Designing a nanobody against a bacterial winged helix-turn-helix protein

The target was a winged helix-turn-helix domain-containing protein from bacteria, possibly one domain of a longer chain.

Target sequence: MEKKNNDKEKLKALRQERAAYIENAREKIKTNNKLFKKIKAQIKDQAMTIPQIALEIKEPASKVLVYVSGLKKFGMAVEKEKDGDYYKYQLSSTD

The binder was a nanobody of 113 residues, numbered here sequentially rather than by an antibody scheme.

Starting sequence: DVQLQASGGGSVQAGGSLRLSCVASQNVVKTYVMGWYRQVPGSQRERVALISEHGTVLAGSVEGRFTISRDNAKNSIYLQMNNLKPEDSAVYYCRARLTREYWGQGTQVTVSS

Predicted complex (target, then binder):
């Protein structure tokens, strides 16, 4: 009886830890989608550099670089001309 | 609604300087993304400089020659333009953005050789 209660309490603790992990992962996905949406809105109809995007959406340039690199890797954004030391980026046309 | 009044344009010889001013009707300069854009007839409006509470960004073509600044007490932003070139000739527009964009009427800058 005491061993079964310890196992039950251990399993309950694992379930609570799992639930917290899942909720944290869902919040990260929501935040990521929000930031992609903000970036996409900026470069949909115009080409912009990473510092320009970062200032417009009030996010660090290092974070914007990661997200734009992701968009480029999946073919959703393309490099355009340089503006100073930085390439401009714009959303790809869809067929 | 936010109203923006741009001023300080004019004619100047190449190598000269001008200072543009933009005054907002409300206390928005601290919290909005403010900027200067320019347009030559027949072309799209181009971003020249941006400023917010997080810093400034200049277009590559004007870096080292132009400086953007703000004065929160006067609810104004400025564009200091040094070493002006004929290709800088354009109508310069002040812009304020939060969820919506607000544009000034523009001020003409003409740089002669």
């Amino acid at each position: 009886m005491e061993k079964k209660n310890n196992d039950k309490e251990k399993l309950k603790a694992l379930r609570q830890e799992r639930a917290a992990y899942i909720e944290n992962a869902r919040e990260k996905i929501k935040t990521n989608n929000k930031l992609f949406k903000k970036i996409k809105a900026q470069i949909k109809d115009q080409a912009m550099t990473i510092p320009q995007i970062a200032l417009e959406i009030k996010e660090p340039a290092s974070k914007v670089l990661v997200y734009v690199s992701g968009l480029k890797k999946f073919g959703m954004a393309v490099e355009k001309e340089k503006d100073g030391d930085y390439y401009k980026y714009q959303l790809s046309s869809t067929d | 609604d936010v109203q923006l009044q741009a001023s300080g344009g004019g004619s100047v010889q190449a190598g000269g300087s001008l200072r543009l001013s933009c005054v907002a009707s409300q206390n928005v300069v601290k919290t909005y993304v403010m900027g200067w854009y320019r347009q030559v007839p027949g072309s799209q409006r181009e971003r020249v400089a941006l400023i917010s509470e997080h810093g400034t960004v200049l277009a590559g073509s004007v870096e080292g020659r132009f400086t953007i600044s703000r004065d929160n007490a006067k609810n104004s932003i400025y564009l200091q333009m040094n070493n002006l070139k004929p290709e800088d000739s354009a109508v310069y527009y002040c812009r304020a953005r939060l969820t919506r964009e607000y544009w000034g009427q523009g001020t003409q800058v003409t740089v002669s050789s």

The site on the target comprised Pro51, Gln52, Leu55 and Glu56 in helical structure, Asp83 in a strand, and Gln46, Ala47, Met48, Lys58 and Gly84 in loops. All structures and binding outcomes below came from computation, and none was measured. Each trial mutated the parent, meaning the best design so far, and was compared with it.

Trial 1 combined L50W, G55L and A59P in the binder's CDR2 loop. Leu50 had rested against the target's Leu55 and Glu56, while Gly55 and Ala59 only grazed the target's Leu55 and Asp83, respectively. The variant ranked lower, and the starting design remained the parent. No reliable bound arrangement emerged. Added bulk or a stiffer backbone may have disturbed the loop, but the three effects could not be separated.

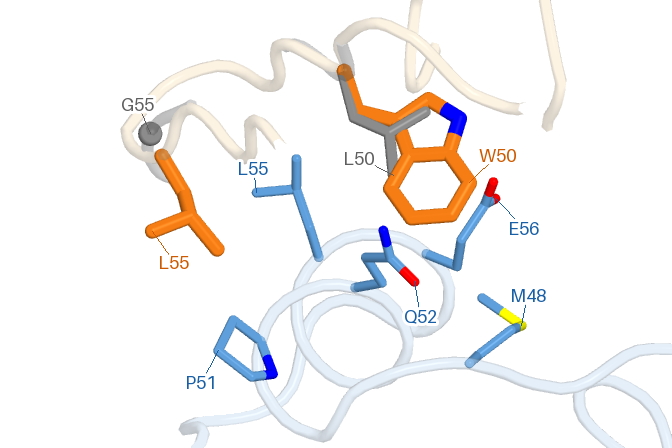
L50W and G55L overlaid on the parent's pose near target Met48, Pro51, Gln52, Leu55 and Glu56, with old side chains gray, new ones orange and target residues blue. Dashes in these pictures mark polar contacts in a single prediction; the text follows the consensus of the predictions, so the two can differ.

Trial 2 made G55P alone, at the glycine that brushed the target's Leu55. This was predicted to weaken binding, and the complex could not be placed with confidence. Glycine allows backbone angles that other residues resist, and CDR2 may have needed that freedom.

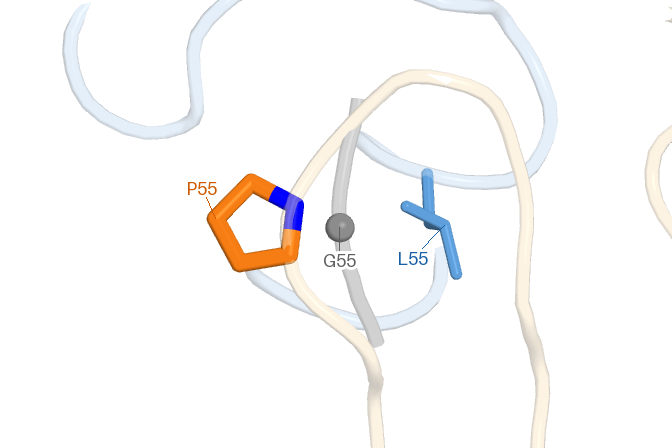
G55P overlaid on the parent's pose beside target Leu55.

Trial 3 turned to CDR3 with R95E, replacing an arginine that formed a salt bridge with the target's Glu56. The mutation was computed to be unfavorable and left the binding geometry uncertain. Removing the bridge and bringing two negative charges together probably both contributed.

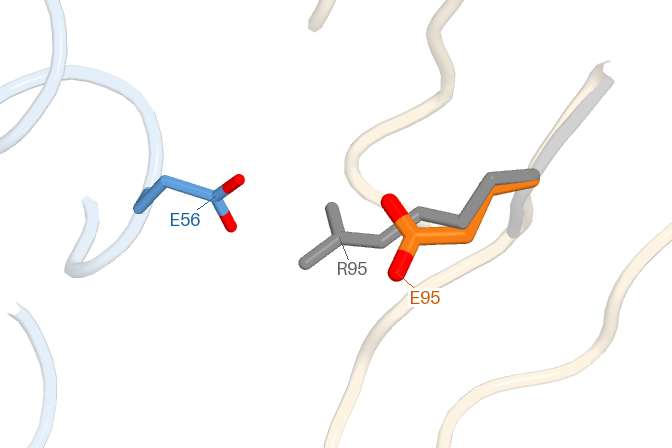
R95E overlaid on the parent's pose beside target Glu56.

Trial 4 joined G55F, A59R and R97L. Gly55 and Ala59 had their marginal contacts with the target's Leu55 and Asp83, while Arg97, in CDR3, held the target's Glu56 through a salt bridge and a hydrogen bond to its backbone. The set was predicted to diminish binding and gave no dependable pose. Leucine could supply neither of the arginine's polar interactions, although the CDR2 mutations might equally have been responsible.

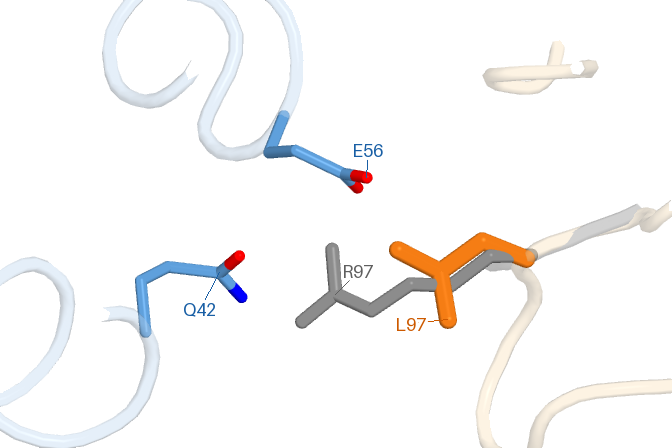
R97L overlaid on the parent's pose near target Gln42 and Glu56.

In trial 5, R95P put proline in place of the arginine paired with the target's Glu56. It ranked lower, without a trustworthy model of the complex. Proline offered no charge and may also have distorted the base of CDR3.

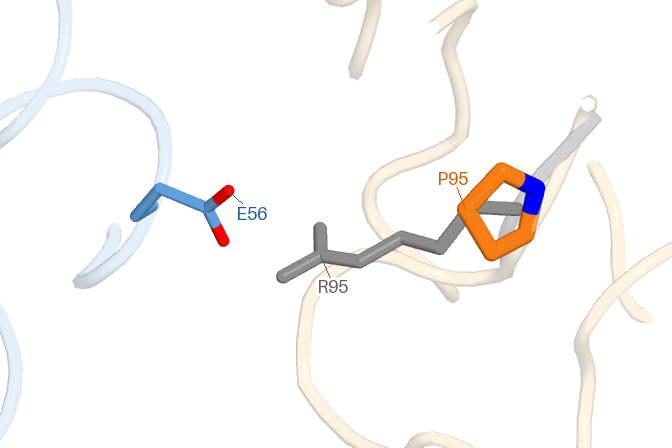
R95P overlaid on the parent's pose beside target Glu56.

Trial 6 tried R95K, exchanging that same partner of the target's Glu56 for another basic residue. Binding was predicted to weaken, and the pose was again unresolved. Positive charge alone was apparently insufficient, perhaps because lysine lacks arginine's reach and its flat guanidinium group, which can grip both oxygens of a carboxylate.

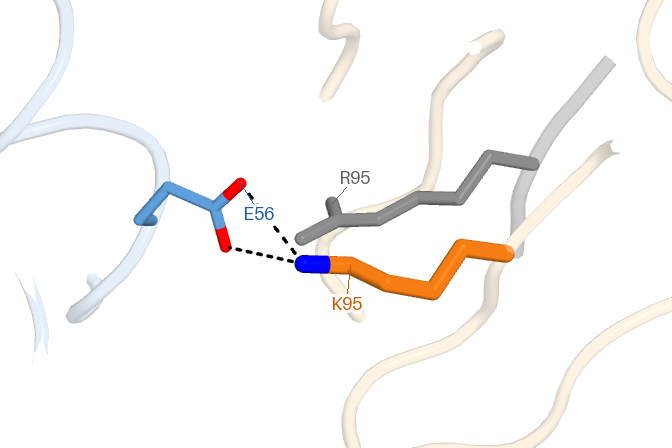
R95K shown with target Glu56.

Trial 7 introduced L50M, where the binder's leucine lay against the target's Leu55 and Glu56. The mutation was predicted to boost binding, and this design became the parent. Met50 kept those contacts and also reached the target's Gln52, while the binder's Arg97 settled more closely against Glu56. A flexible, unbranched side chain may have fitted the helix surface a little differently, though the source of the gain was uncertain.

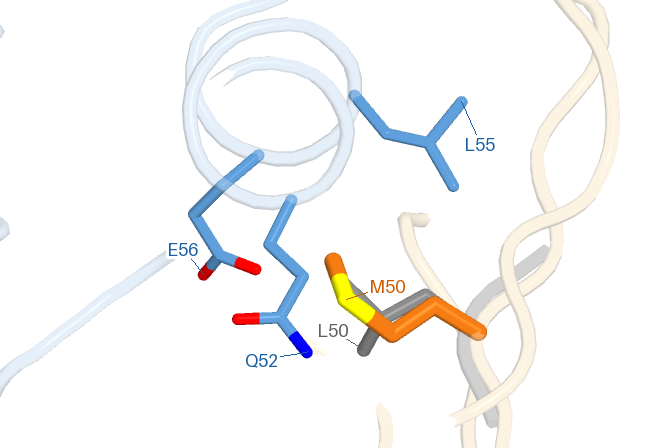
L50M shown with target Gln52, Leu55 and Glu56.

Trial 8 made L58Y at a binder CDR2 residue that had no lasting contact with the target. It was computed to be unfavorable and was not kept. Tyr58 also stayed clear of the target, and the neighboring Val57 picked up a contact with the target's Gln52. The contacts did not explain the decline.

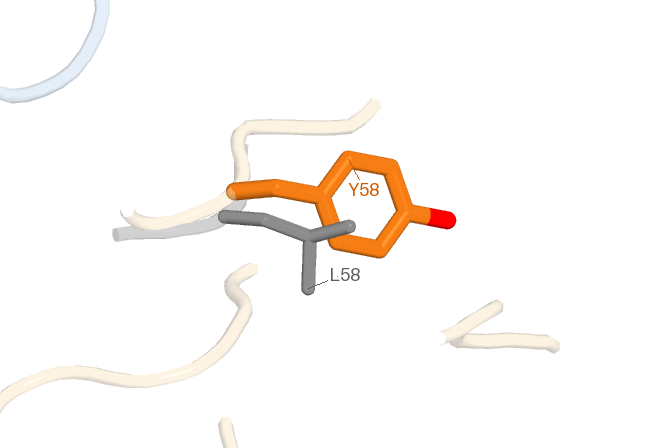
L58Y, with no target residue near enough to draw.

Trial 9 tested T56I, at a CDR2 threonine that skimmed the target's Leu55. Predicted binding was essentially unchanged, so the parent stayed. Isoleucine made similarly faint contact, which suggested that there was little surface here for a more hydrophobic side chain to bury.

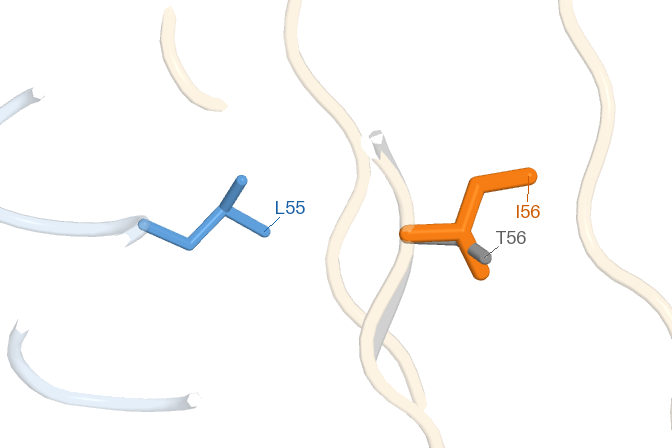
T56I shown with target Leu55.

Trial 10 moved to CDR1 with T31D, where Thr31 used its backbone to hydrogen bond with the target's Lys58. The variant ranked level with the parent and was set aside. Asp31 kept the bond but formed no salt bridge. A backbone interaction can survive a side-chain swap, which probably explained the indifference.

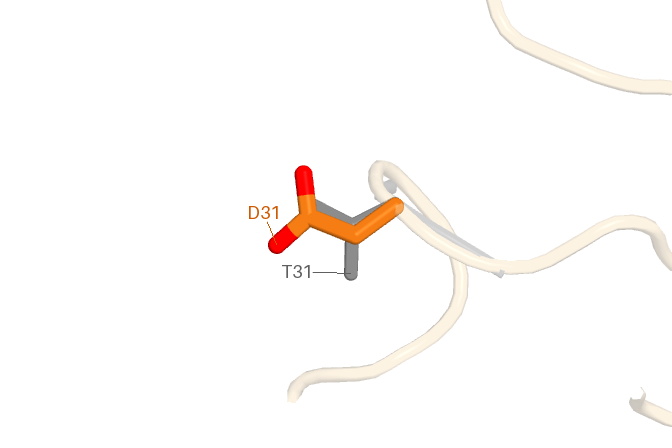
T31D, with no target residue near enough to draw.

Trial 11 made R95F, substituting an aromatic ring for the arginine bridged to the target's Glu56. It was predicted to diminish binding sharply, and no credible pose was found. Glutamate, proline, lysine and phenylalanine had now all lowered the ranking, pointing to a need for arginine's particular combination of charge and shape.

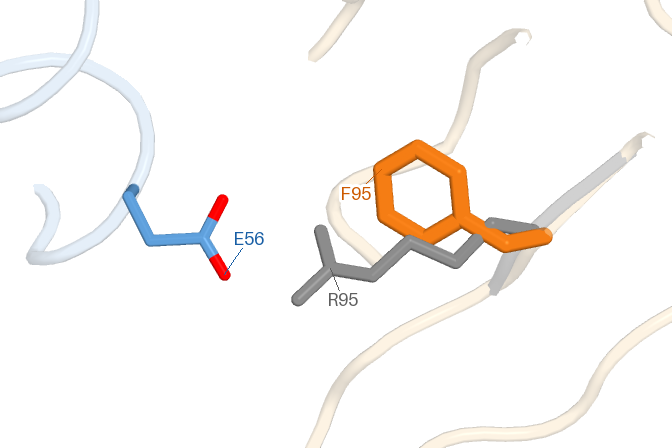
R95F overlaid on the parent's pose beside target Glu56.

Trial 12 brought in S52N, at a CDR2 serine that sat against the target's Leu55. It was predicted to strengthen binding and was carried forward. Asn52 retained that contact and added a hydrogen bond to the backbone of Leu55. The binder's Glu53 now lay along the target's Lys58 and formed a salt bridge with it, while His54 largely withdrew from that lysine. The longer amide side chain probably reached a backbone group that serine could not, shifting the loop as it did so.

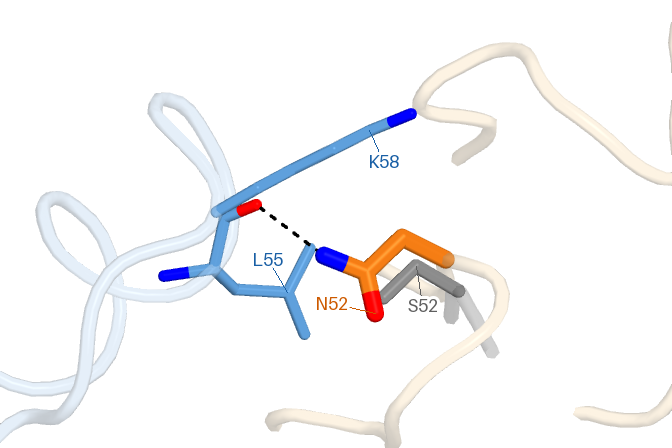
S52N shown with target Leu55 and Lys58.

Trial 13 made E53M, replacing the glutamate that both touched the target's Lys58 and paired with its charge. This ranked far lower than the parent. Met53 held no persistent contact with the target, suggesting that charge attraction had kept the glutamate in place and that a nonpolar chain of similar length could not substitute.

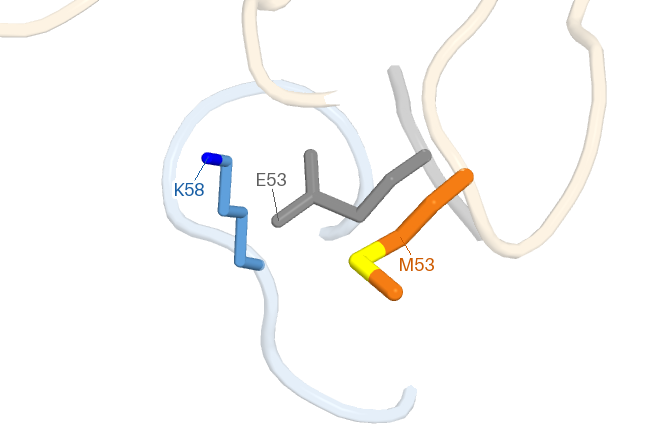
E53M shown with target Lys58.

Trial 14 tested V57I, at the CDR2 valine nestled against the target's Pro51 and Leu55. The mutation was computed to be strongly unfavorable. Ile57 touched the same residues, so the contacts alone did not account for the loss. One possibility was a fit too snug for an extra carbon.

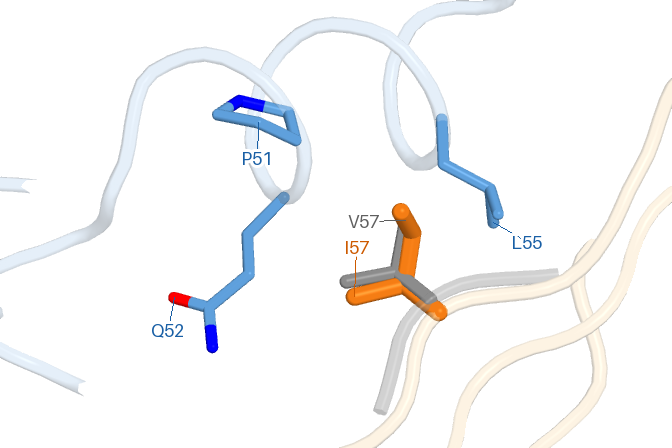
V57I shown with target Pro51, Gln52 and Leu55.

Trial 15 combined E53Q, V57I and R97H. In the parent, Glu53 bridged to the target's Lys58, Val57 met its Pro51 and Leu55, and Arg97 engaged its Glu56 by packing, a salt bridge and a backbone hydrogen bond. The combination was predicted to weaken binding greatly, and no well-defined complex resulted. V57I had been costly alone, so the share due to removing the two charges remained unknown.

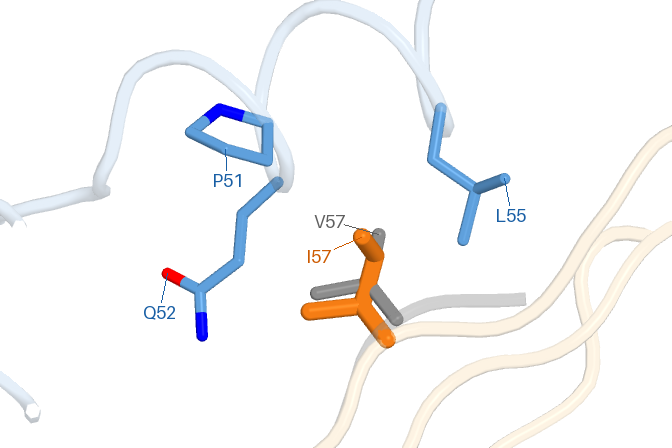
V57I, one of this trial's mutations, shown with target Pro51, Gln52 and Leu55.

Trial 16 grouped M50L, R97K and T99K. Met50 had covered the target's Gln52, Leu55 and Glu56, Arg97 was bonded to Glu56, and Thr99 in CDR3 made no sustained contact. The ranking hardly moved, and the parent was retained. Leu50 touched everything methionine had, Lys97 only brushed the target's Gln42 and Glu56, and Lys99 stayed unengaged. The binder's Val57 gained contact with the target's Gln52. In this background Met50 and Arg97 appeared replaceable, although gains and losses might have cancelled.

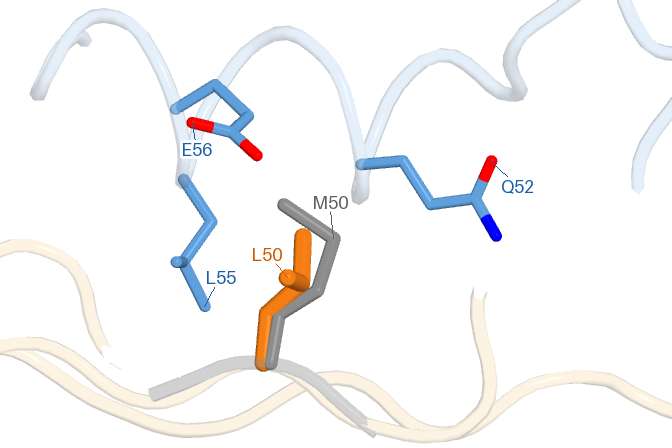
M50L shown with target Gln52, Leu55 and Glu56.

Trial 17 made Y32A, H54F and L98D, one in each CDR. His54 had only a glancing contact with the target's Lys58, and neither Tyr32 nor Leu98 touched the target consistently. The trio was predicted to boost binding and was adopted. Phe54 lay against Lys58, while Ala32 and Asp98 remained out of contact. An aromatic ring suits both the aliphatic stem and the positive tip of lysine, making this a plausible contribution, but no variant isolated it.

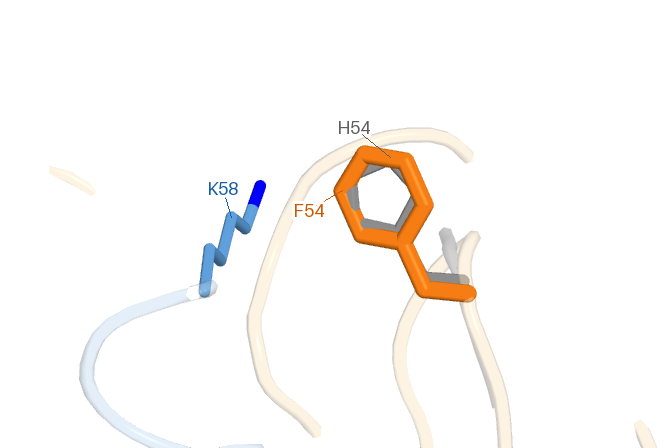
H54F shown with target Lys58.

The design from trial 17 was the best overall. It carried Y32A, L50M, S52N, H54F and L98D, ranked far higher than the start and had a confidently predicted interface.

Final sequence: DVQLQASGGGSVQAGGSLRLSCVASQNVVKTAVMGWYRQVPGSQRERVAMINEFGTVLAGSVEGRFTISRDNAKNSIYLQMNNLKPEDSAVYYCRARDTREYWGQGTQVTVSS

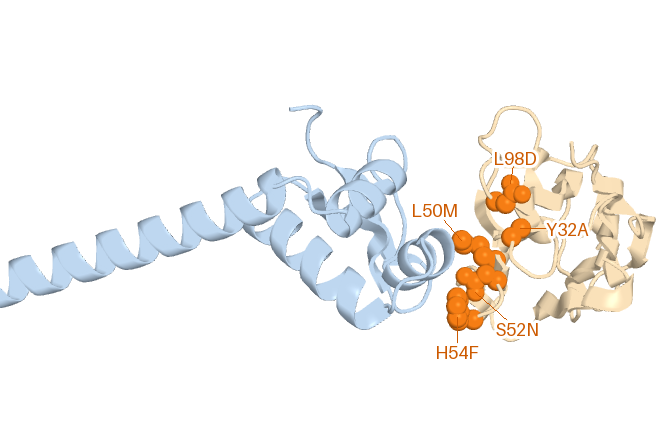
The whole final complex, with the target pale blue, the binder pale orange and side chains that differ from the start as orange spheres.

For this target, the predictions favored a binder that met Glu56 and Lys58 with opposite charges and fitted closely over the helix beside them. Glu56 called for arginine at binder position 95, supported by Arg97, which seemed less essential. Lys58 called for an acidic side chain at position 53, with Phe54 alongside as a possible help and the backbone of residue 31 supplying a hydrogen bond. Around the target's Pro51, Gln52 and Leu55, the predictions favored valine at binder position 57, a medium-sized hydrophobic residue such as methionine at 50, and asparagine at 52 to reach the target's backbone.

The binder's Val33 against Glu56, Arg47 against Gln46 and Met48, and the backbone of Gly60 against Asp83 completed the modelled interface, but were never varied. The predictions argued against replacing the binder's Arg95, even with lysine, or its Gly55, at least with proline. They also disfavored a nonpolar residue at 53, isoleucine at 57 and tyrosine at 58, while the substitutions tried at 31 and 56 offered no computed gain.